Q: How does a small protein grip a surface where greasy groups and charges lie side by side? The site in question, on the negative transcription regulator PadR from Lactococcus, mixes methionines, tyrosines and prolines with lysines, so a binder has to cope with both kinds of chemistry.

The target sequence is: MLKGKDIILSLLHKEPLTGYEIMERIQNRLGYFVEGSTGMIYPALKKLEKEGFITSEEIIQHDKPNKKCYTICENGRKAVQDYIESPISQDKFISDFLLRAYLETNPIKELVTHEIDQITKRLAKLIEDNEAVIADMAAGQLFAYEFGKNMYQTQLNFLHRYLETEIRRSNP

The starting minibinder is: SRKLSRAELEQLFKESANNVLKAYLKWQDTGNIDYLYIAFSYVLLMRKVSKELGDEEKEEDAEDLYDFVYDAIKENQ

A: Covering nonpolar groups generally pays, while taking water away from a charge costs energy unless a partner compensates. Each swap can be read in that light and compared with the incumbent, meaning the best design so far. However plausible they sound, all the structures and binding effects here are computed, not measured.

Q: Is D67E in the binder expected to be affinity-enhancing or affinity-reducing?

A: Expected to be neither. Glutamate keeps the negative charge at this helix 3 position and extends it by one methylene. Neither the starting design nor the variant has a reliable placement on PadR, so there is no contact to compare. The starting design remains the incumbent.

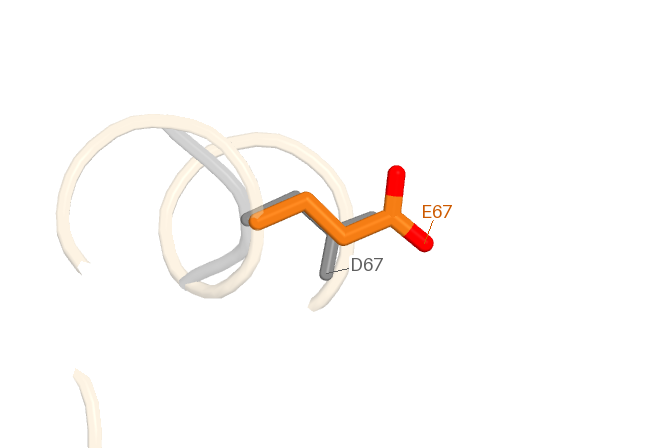
The binder swap D67E, with no target residue near enough to draw; in the close-ups the old side chain is gray, the new one orange and any target residues blue. The close-ups each come from a single predicted structure, whose polar contacts are dashed; a bond that most other predictions lack is treated as absent in the text.

Q: Would you expect Y24H to help this binder engage the target?

A: No, it is predicted to hinder engagement, and it is dropped. Histidine puts a smaller, more polar ring on helix 1. Losing tyrosine's broad aromatic surface may be the cost, but that is an inference from chemistry, since neither version docks convincingly.

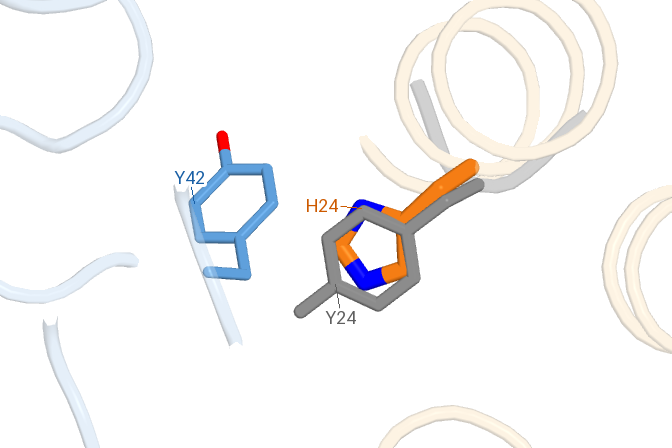
The binder swap Y24H, shown with target Y42.

Q: How would you classify the effect of E59M on interface affinity: enhancing, neutral or detrimental?

A: Neutral, as modelled. An acid on helix 3 becomes a flexible, nonpolar side chain. The incumbent's placement is uncertain, and in the variant M59 finds no lasting partner on PadR. Added hydrophobic surface presumably earns little with nothing to cover, and the swap is not kept.

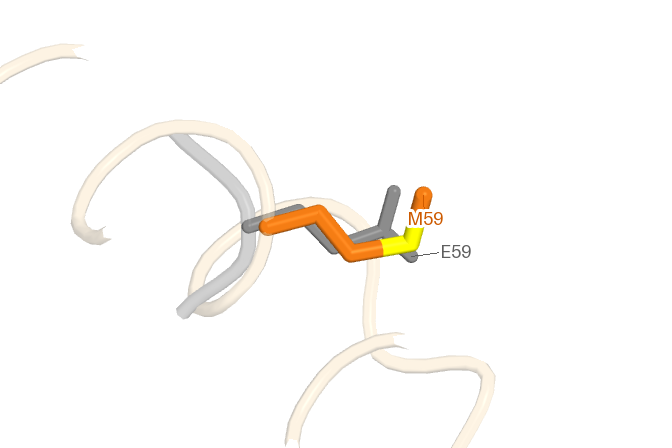
The binder swap E59M, with no target residue within drawing range.

Q: Rank G31M against the incumbent: which binds the target more strongly?

A: The incumbent is predicted to bind more strongly, so it stays. Binder G31 lies in a loop, where a long side chain might crowd its surroundings or restrict the turn. With both complexes poorly defined, the contacts cannot settle the cause.

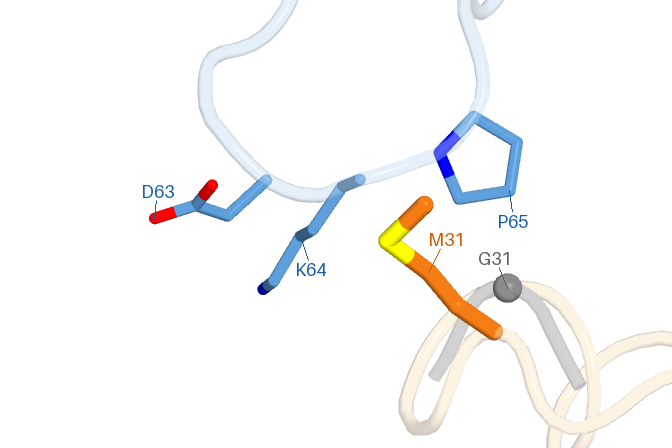
The binder swap G31M, shown with target D63, K64 and P65.

Q: Does D64K reduce binding to the target?

A: Yes, it reduces predicted binding, and the aspartate is retained. The swap reverses a charge on helix 3. A new positive group could be unwelcome near a surface bearing several lysines, although neither design is positioned securely enough to identify a particular repulsion.

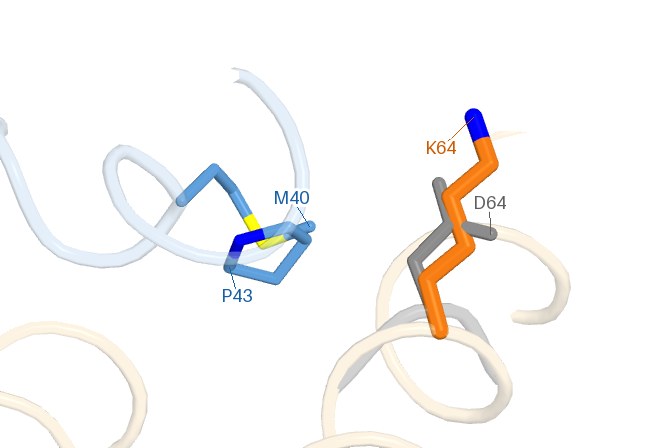
The binder swap D64K, shown with target M40 and P43.

Q: What is your verdict on G31A: a help, a hindrance or neither?

A: Neither, really, according to the prediction. Where the glycine version has no dependable placement, A31 just grazes target D63 and P65. Taken with G31M, this suggests that the binder loop tolerates a methyl group better than a long side chain, but gains nothing from so light a touch. Glycine stays.

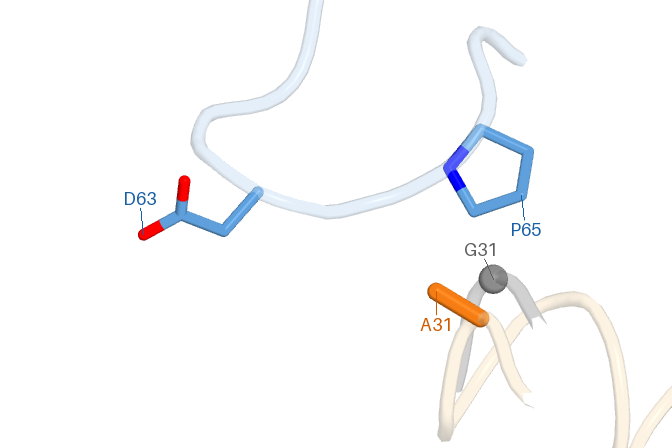
The binder swap G31A, shown with target D63 and P65.

Q: Is Q28K expected to enhance affinity or reduce it?

A: Expected to reduce it. A neutral amide on helix 1 gives way to a positively charged amine, which is costly to remove from water and may be repelled by the target's lysines. That reading is tentative, because neither version settles into a trustworthy complex. The incumbent is unchanged.

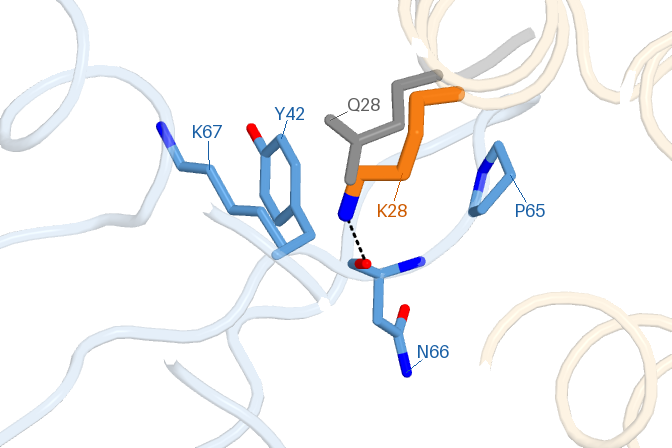
The binder swap Q28K, shown with target Y42, P65, N66 and K67.

Q: Would you expect T30R to help engagement?

A: No, the modelled effect is to hinder it. A compact, neutral residue at the end of helix 1 becomes a long, charged one. No reliable contacts are available before or after, so the effects of size and charge cannot be told apart. Threonine is retained.

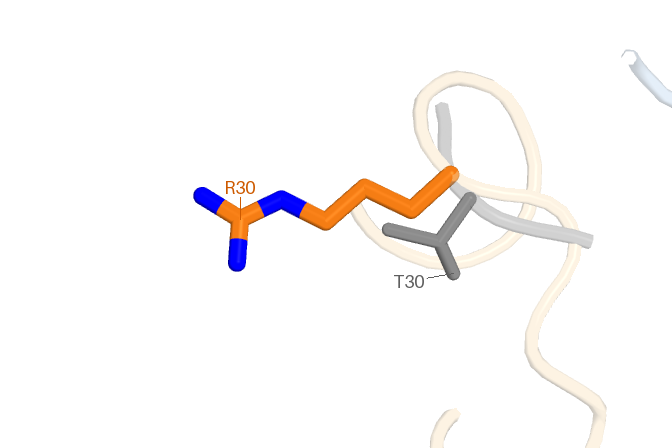
The binder swap T30R, with no target residue close enough to appear.

Q: Is Y24D enhancing, neutral or detrimental for interface affinity?

A: Detrimental in the prediction, so it is set aside. Aspartate removes the ring altogether, adds a charge and is generally a poor helix former. The docking is again uncertain for both designs. Still, histidine and aspartate both fall short here, which suggests that this helix 1 position prefers a larger, less polar side chain.

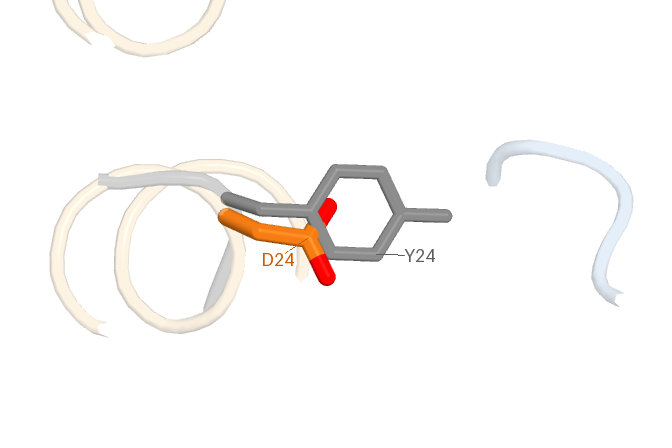
The binder swap Y24D, with the old binder laid onto the new pose and no target residue near enough to draw.

Q: Between D29Y and the incumbent, which binds more strongly?

A: The incumbent is computed to be stronger and keeps its place. The swap trades a small acid on helix 1 for a large aromatic ring, so extra ring surface is not automatically useful. Neither design has a well-defined interface, and the loss goes unexplained.

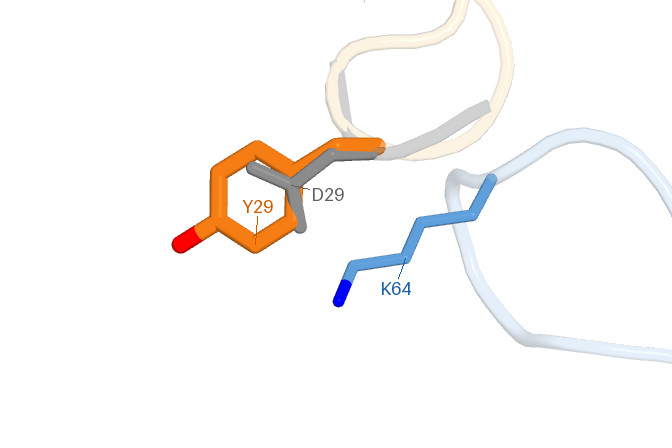
The binder swap D29Y, shown with target K64.

Q: Does Q28M reduce binding?

A: No, it increases predicted binding, and this design becomes the incumbent. The glutamine version has no reliable placement, whereas M28, on helix 1, rests against target P65 in a loop and K67 in a strand. Proline offers a nonpolar ring, and lysine has a hydrocarbon stem beneath its charged tip. A flexible, uncharged methionine plausibly suits both, which would also explain why lysine, of similar length but charged, fares poorly at this binder position.

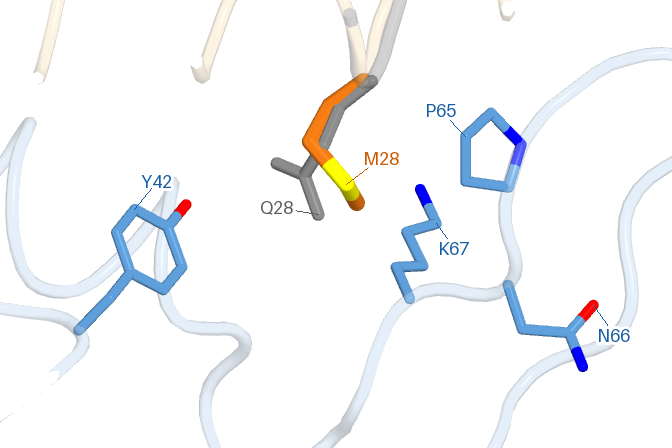
The binder swap Q28M, shown with target Y42, P65, N66 and K67.

Q: With Q28M carried forward, is A17M a help, a hindrance or neither?

A: A predicted help. Binder A17, on helix 1, only brushes target G39, while M17 lies against both G39 and M40. Glycine has no side chain, so it leaves the backbone of this target loop open to a close approach. The likely benefit is reach, with methionine spanning a gap that alanine cannot and meeting another nonpolar side chain. The incumbent is now Q28M+A17M.

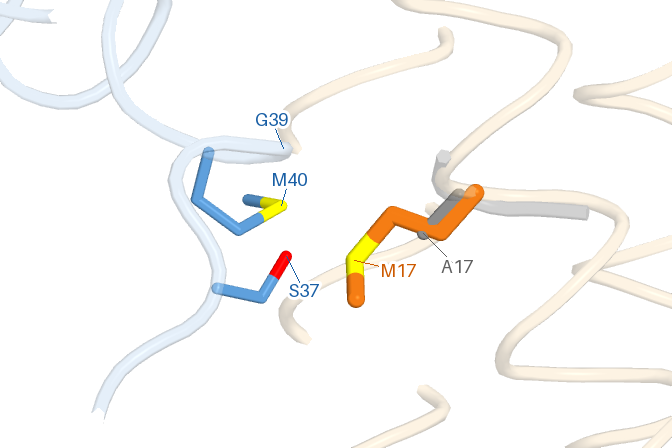
The binder swap A17M, shown with target S37, G39 and M40.

Q: Is D61K expected to be affinity-enhancing or affinity-reducing?

A: Expected to be reducing, by a large margin. Binder D61, on helix 3, sits against target M40. K61 still touches M40, but the binder shifts its position on the target. No salt bridge from D61 is lost, so its contacts alone do not explain the drop. The longer side chain may fit badly, or the reversed charge may disagree with the lysines around the site. Aspartate stays.

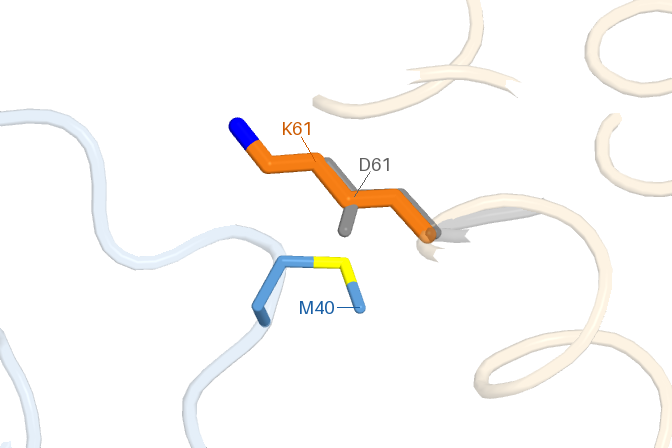
The binder swap D61K, shown with target M40.

Q: Would you expect L65W to help the binder engage PadR?

A: Yes, it is predicted to help. Binder L65, on helix 3, contacts target M40 and P43. Tryptophan keeps both, adds packing against target Y42 and forms a hydrogen bond to the backbone of target G39. Its indole combines a broad nonpolar face with an NH that can donate to a backbone carbonyl, which leucine's side chain cannot do. Both features probably contribute, though this one swap cannot separate them. The incumbent becomes Q28M+A17M+L65W.

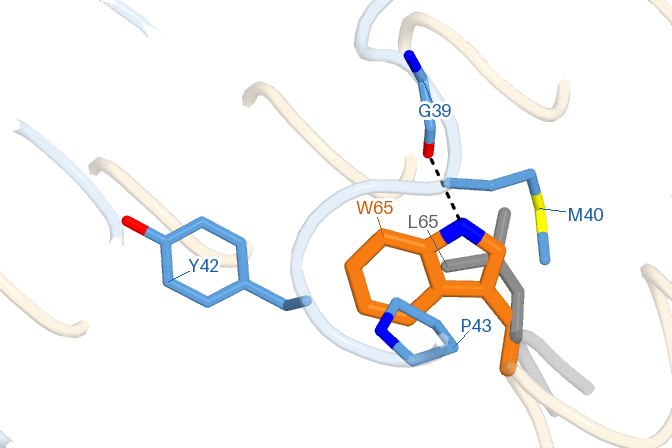
The binder swap L65W, shown with target G39, M40, Y42 and P43.

Q: How would you classify D64E: enhancing, neutral or detrimental?

A: Neutral, as computed. Binder D64 forms a salt bridge from helix 3 to target K47, and E64 preserves it. Lysine's flexibility probably accommodates either length of acid. Alongside the earlier loss with D64K, made in the starting design, this suggests that charge matters more here than exact reach. The incumbent keeps D64.

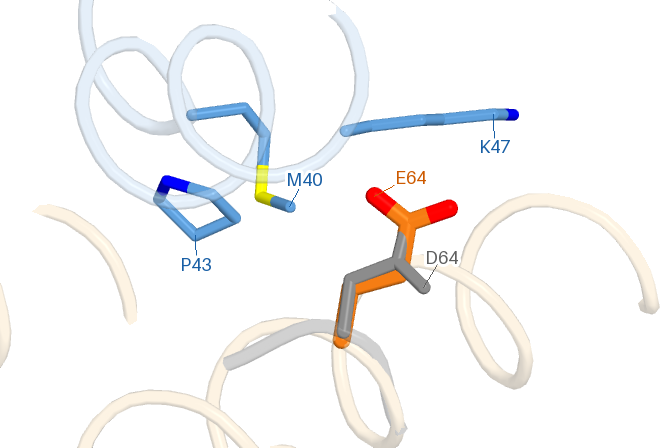
The binder swap D64E, shown with target M40, P43 and K47.

Q: Rank M28R against the incumbent: which is stronger?

A: The incumbent is predicted to bind far more strongly. Its M28 lies against target P65 and K67, whereas R28 keeps only the K67 contact. Arginine thus gives up the proline and brings a positive charge to a lysine, and either could hurt. Since Q28K also loses ground, a reasonable inference is that this helix 1 position needs nonpolar packing without a positive tip. Methionine stays.

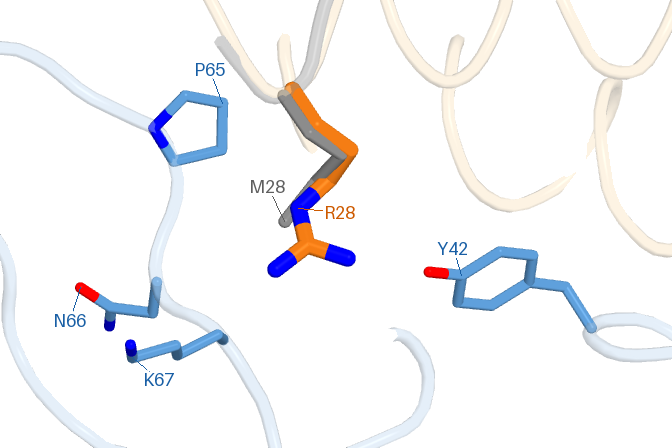
The binder swap M28R, shown with target Y42, P65, N66 and K67.

Q: Does E60A reduce binding to the target?

A: No, predicted binding holds. Binder E60, on helix 3, makes only glancing contact with target K47, and A60 has no persistent target partner. An acid near a lysine is not necessarily an important pairing, and here the salt bridge to K47 comes from binder D64. With no gain, the swap is not adopted.

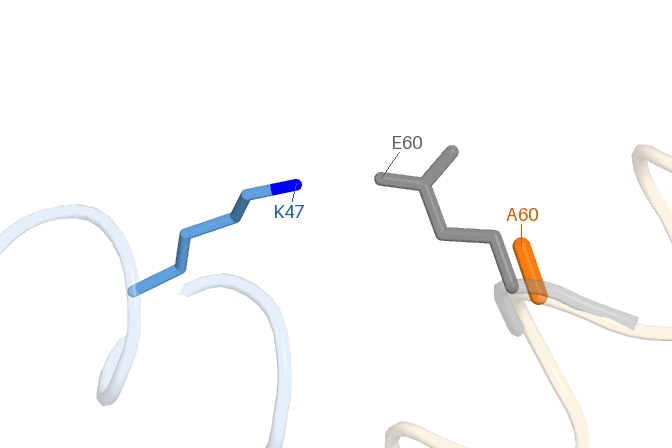
The binder swap E60A, shown with target K47.

Q: Which design is best overall?

A: The one carrying A17M+Q28M+L65W. It is predicted to bind far better than the starting design, and its interface is modelled with confidence.

Its sequence is: SRKLSRAELEQLFKESMNNVLKAYLKWMDTGNIDYLYIAFSYVLLMRKVSKELGDEEKEEDAEDWYDFVYDAIKENQ

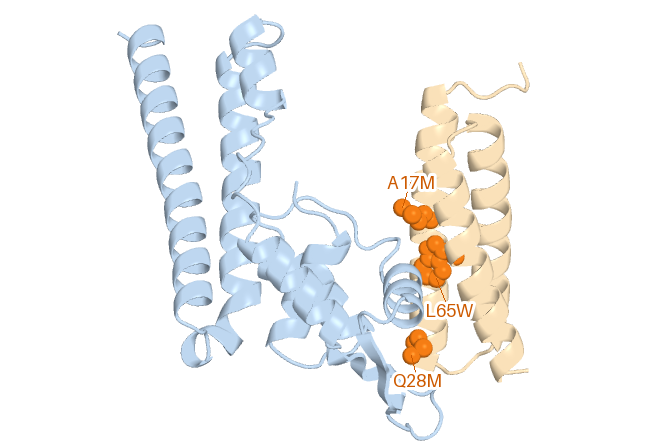
The whole final complex, with the target pale blue, the binder pale orange and the side chains changed by A17M+Q28M+L65W as orange spheres.

Q: What does this target want from a binder?

A: The predictions favor a broad nonpolar face built from two helices, with acids placed to meet the target's lysines. On binder helix 1, they favor long, uncharged side chains at 17 and 28, with M17 against target G39 and M40, and M28 against target P65 and K67. Between them, binder L21 and L25 cover target M23 and Y42, binder W27 meets target P65, and binder Y24 rests on target Y42. That last contact offers a likely reason to keep a large aromatic ring at 24.

On helix 3, they favor tryptophan at 65, covering target M40, Y42 and P43 while hydrogen bonding to the G39 backbone. Binder F68 extends the packing over target Y42, P43 and K46, and binder D61 sits against target M40. Either acid at binder position 64 pairs with target K47, and binder D71 pairs with target K46. The roles of binder L21, L25, W27, F68 and D71 rest on the modelled structure alone, since no swap probes them.

The predictions argue against positive charge at binder positions 28, 61 and 64, and against smaller, more polar residues at 24. They also disfavor the bulkier replacements D29Y, T30R and G31M, for reasons that remain unclear. They favor added hydrophobic bulk where it reaches the target's nonpolar groups, with the acids that pair with its lysines left in place.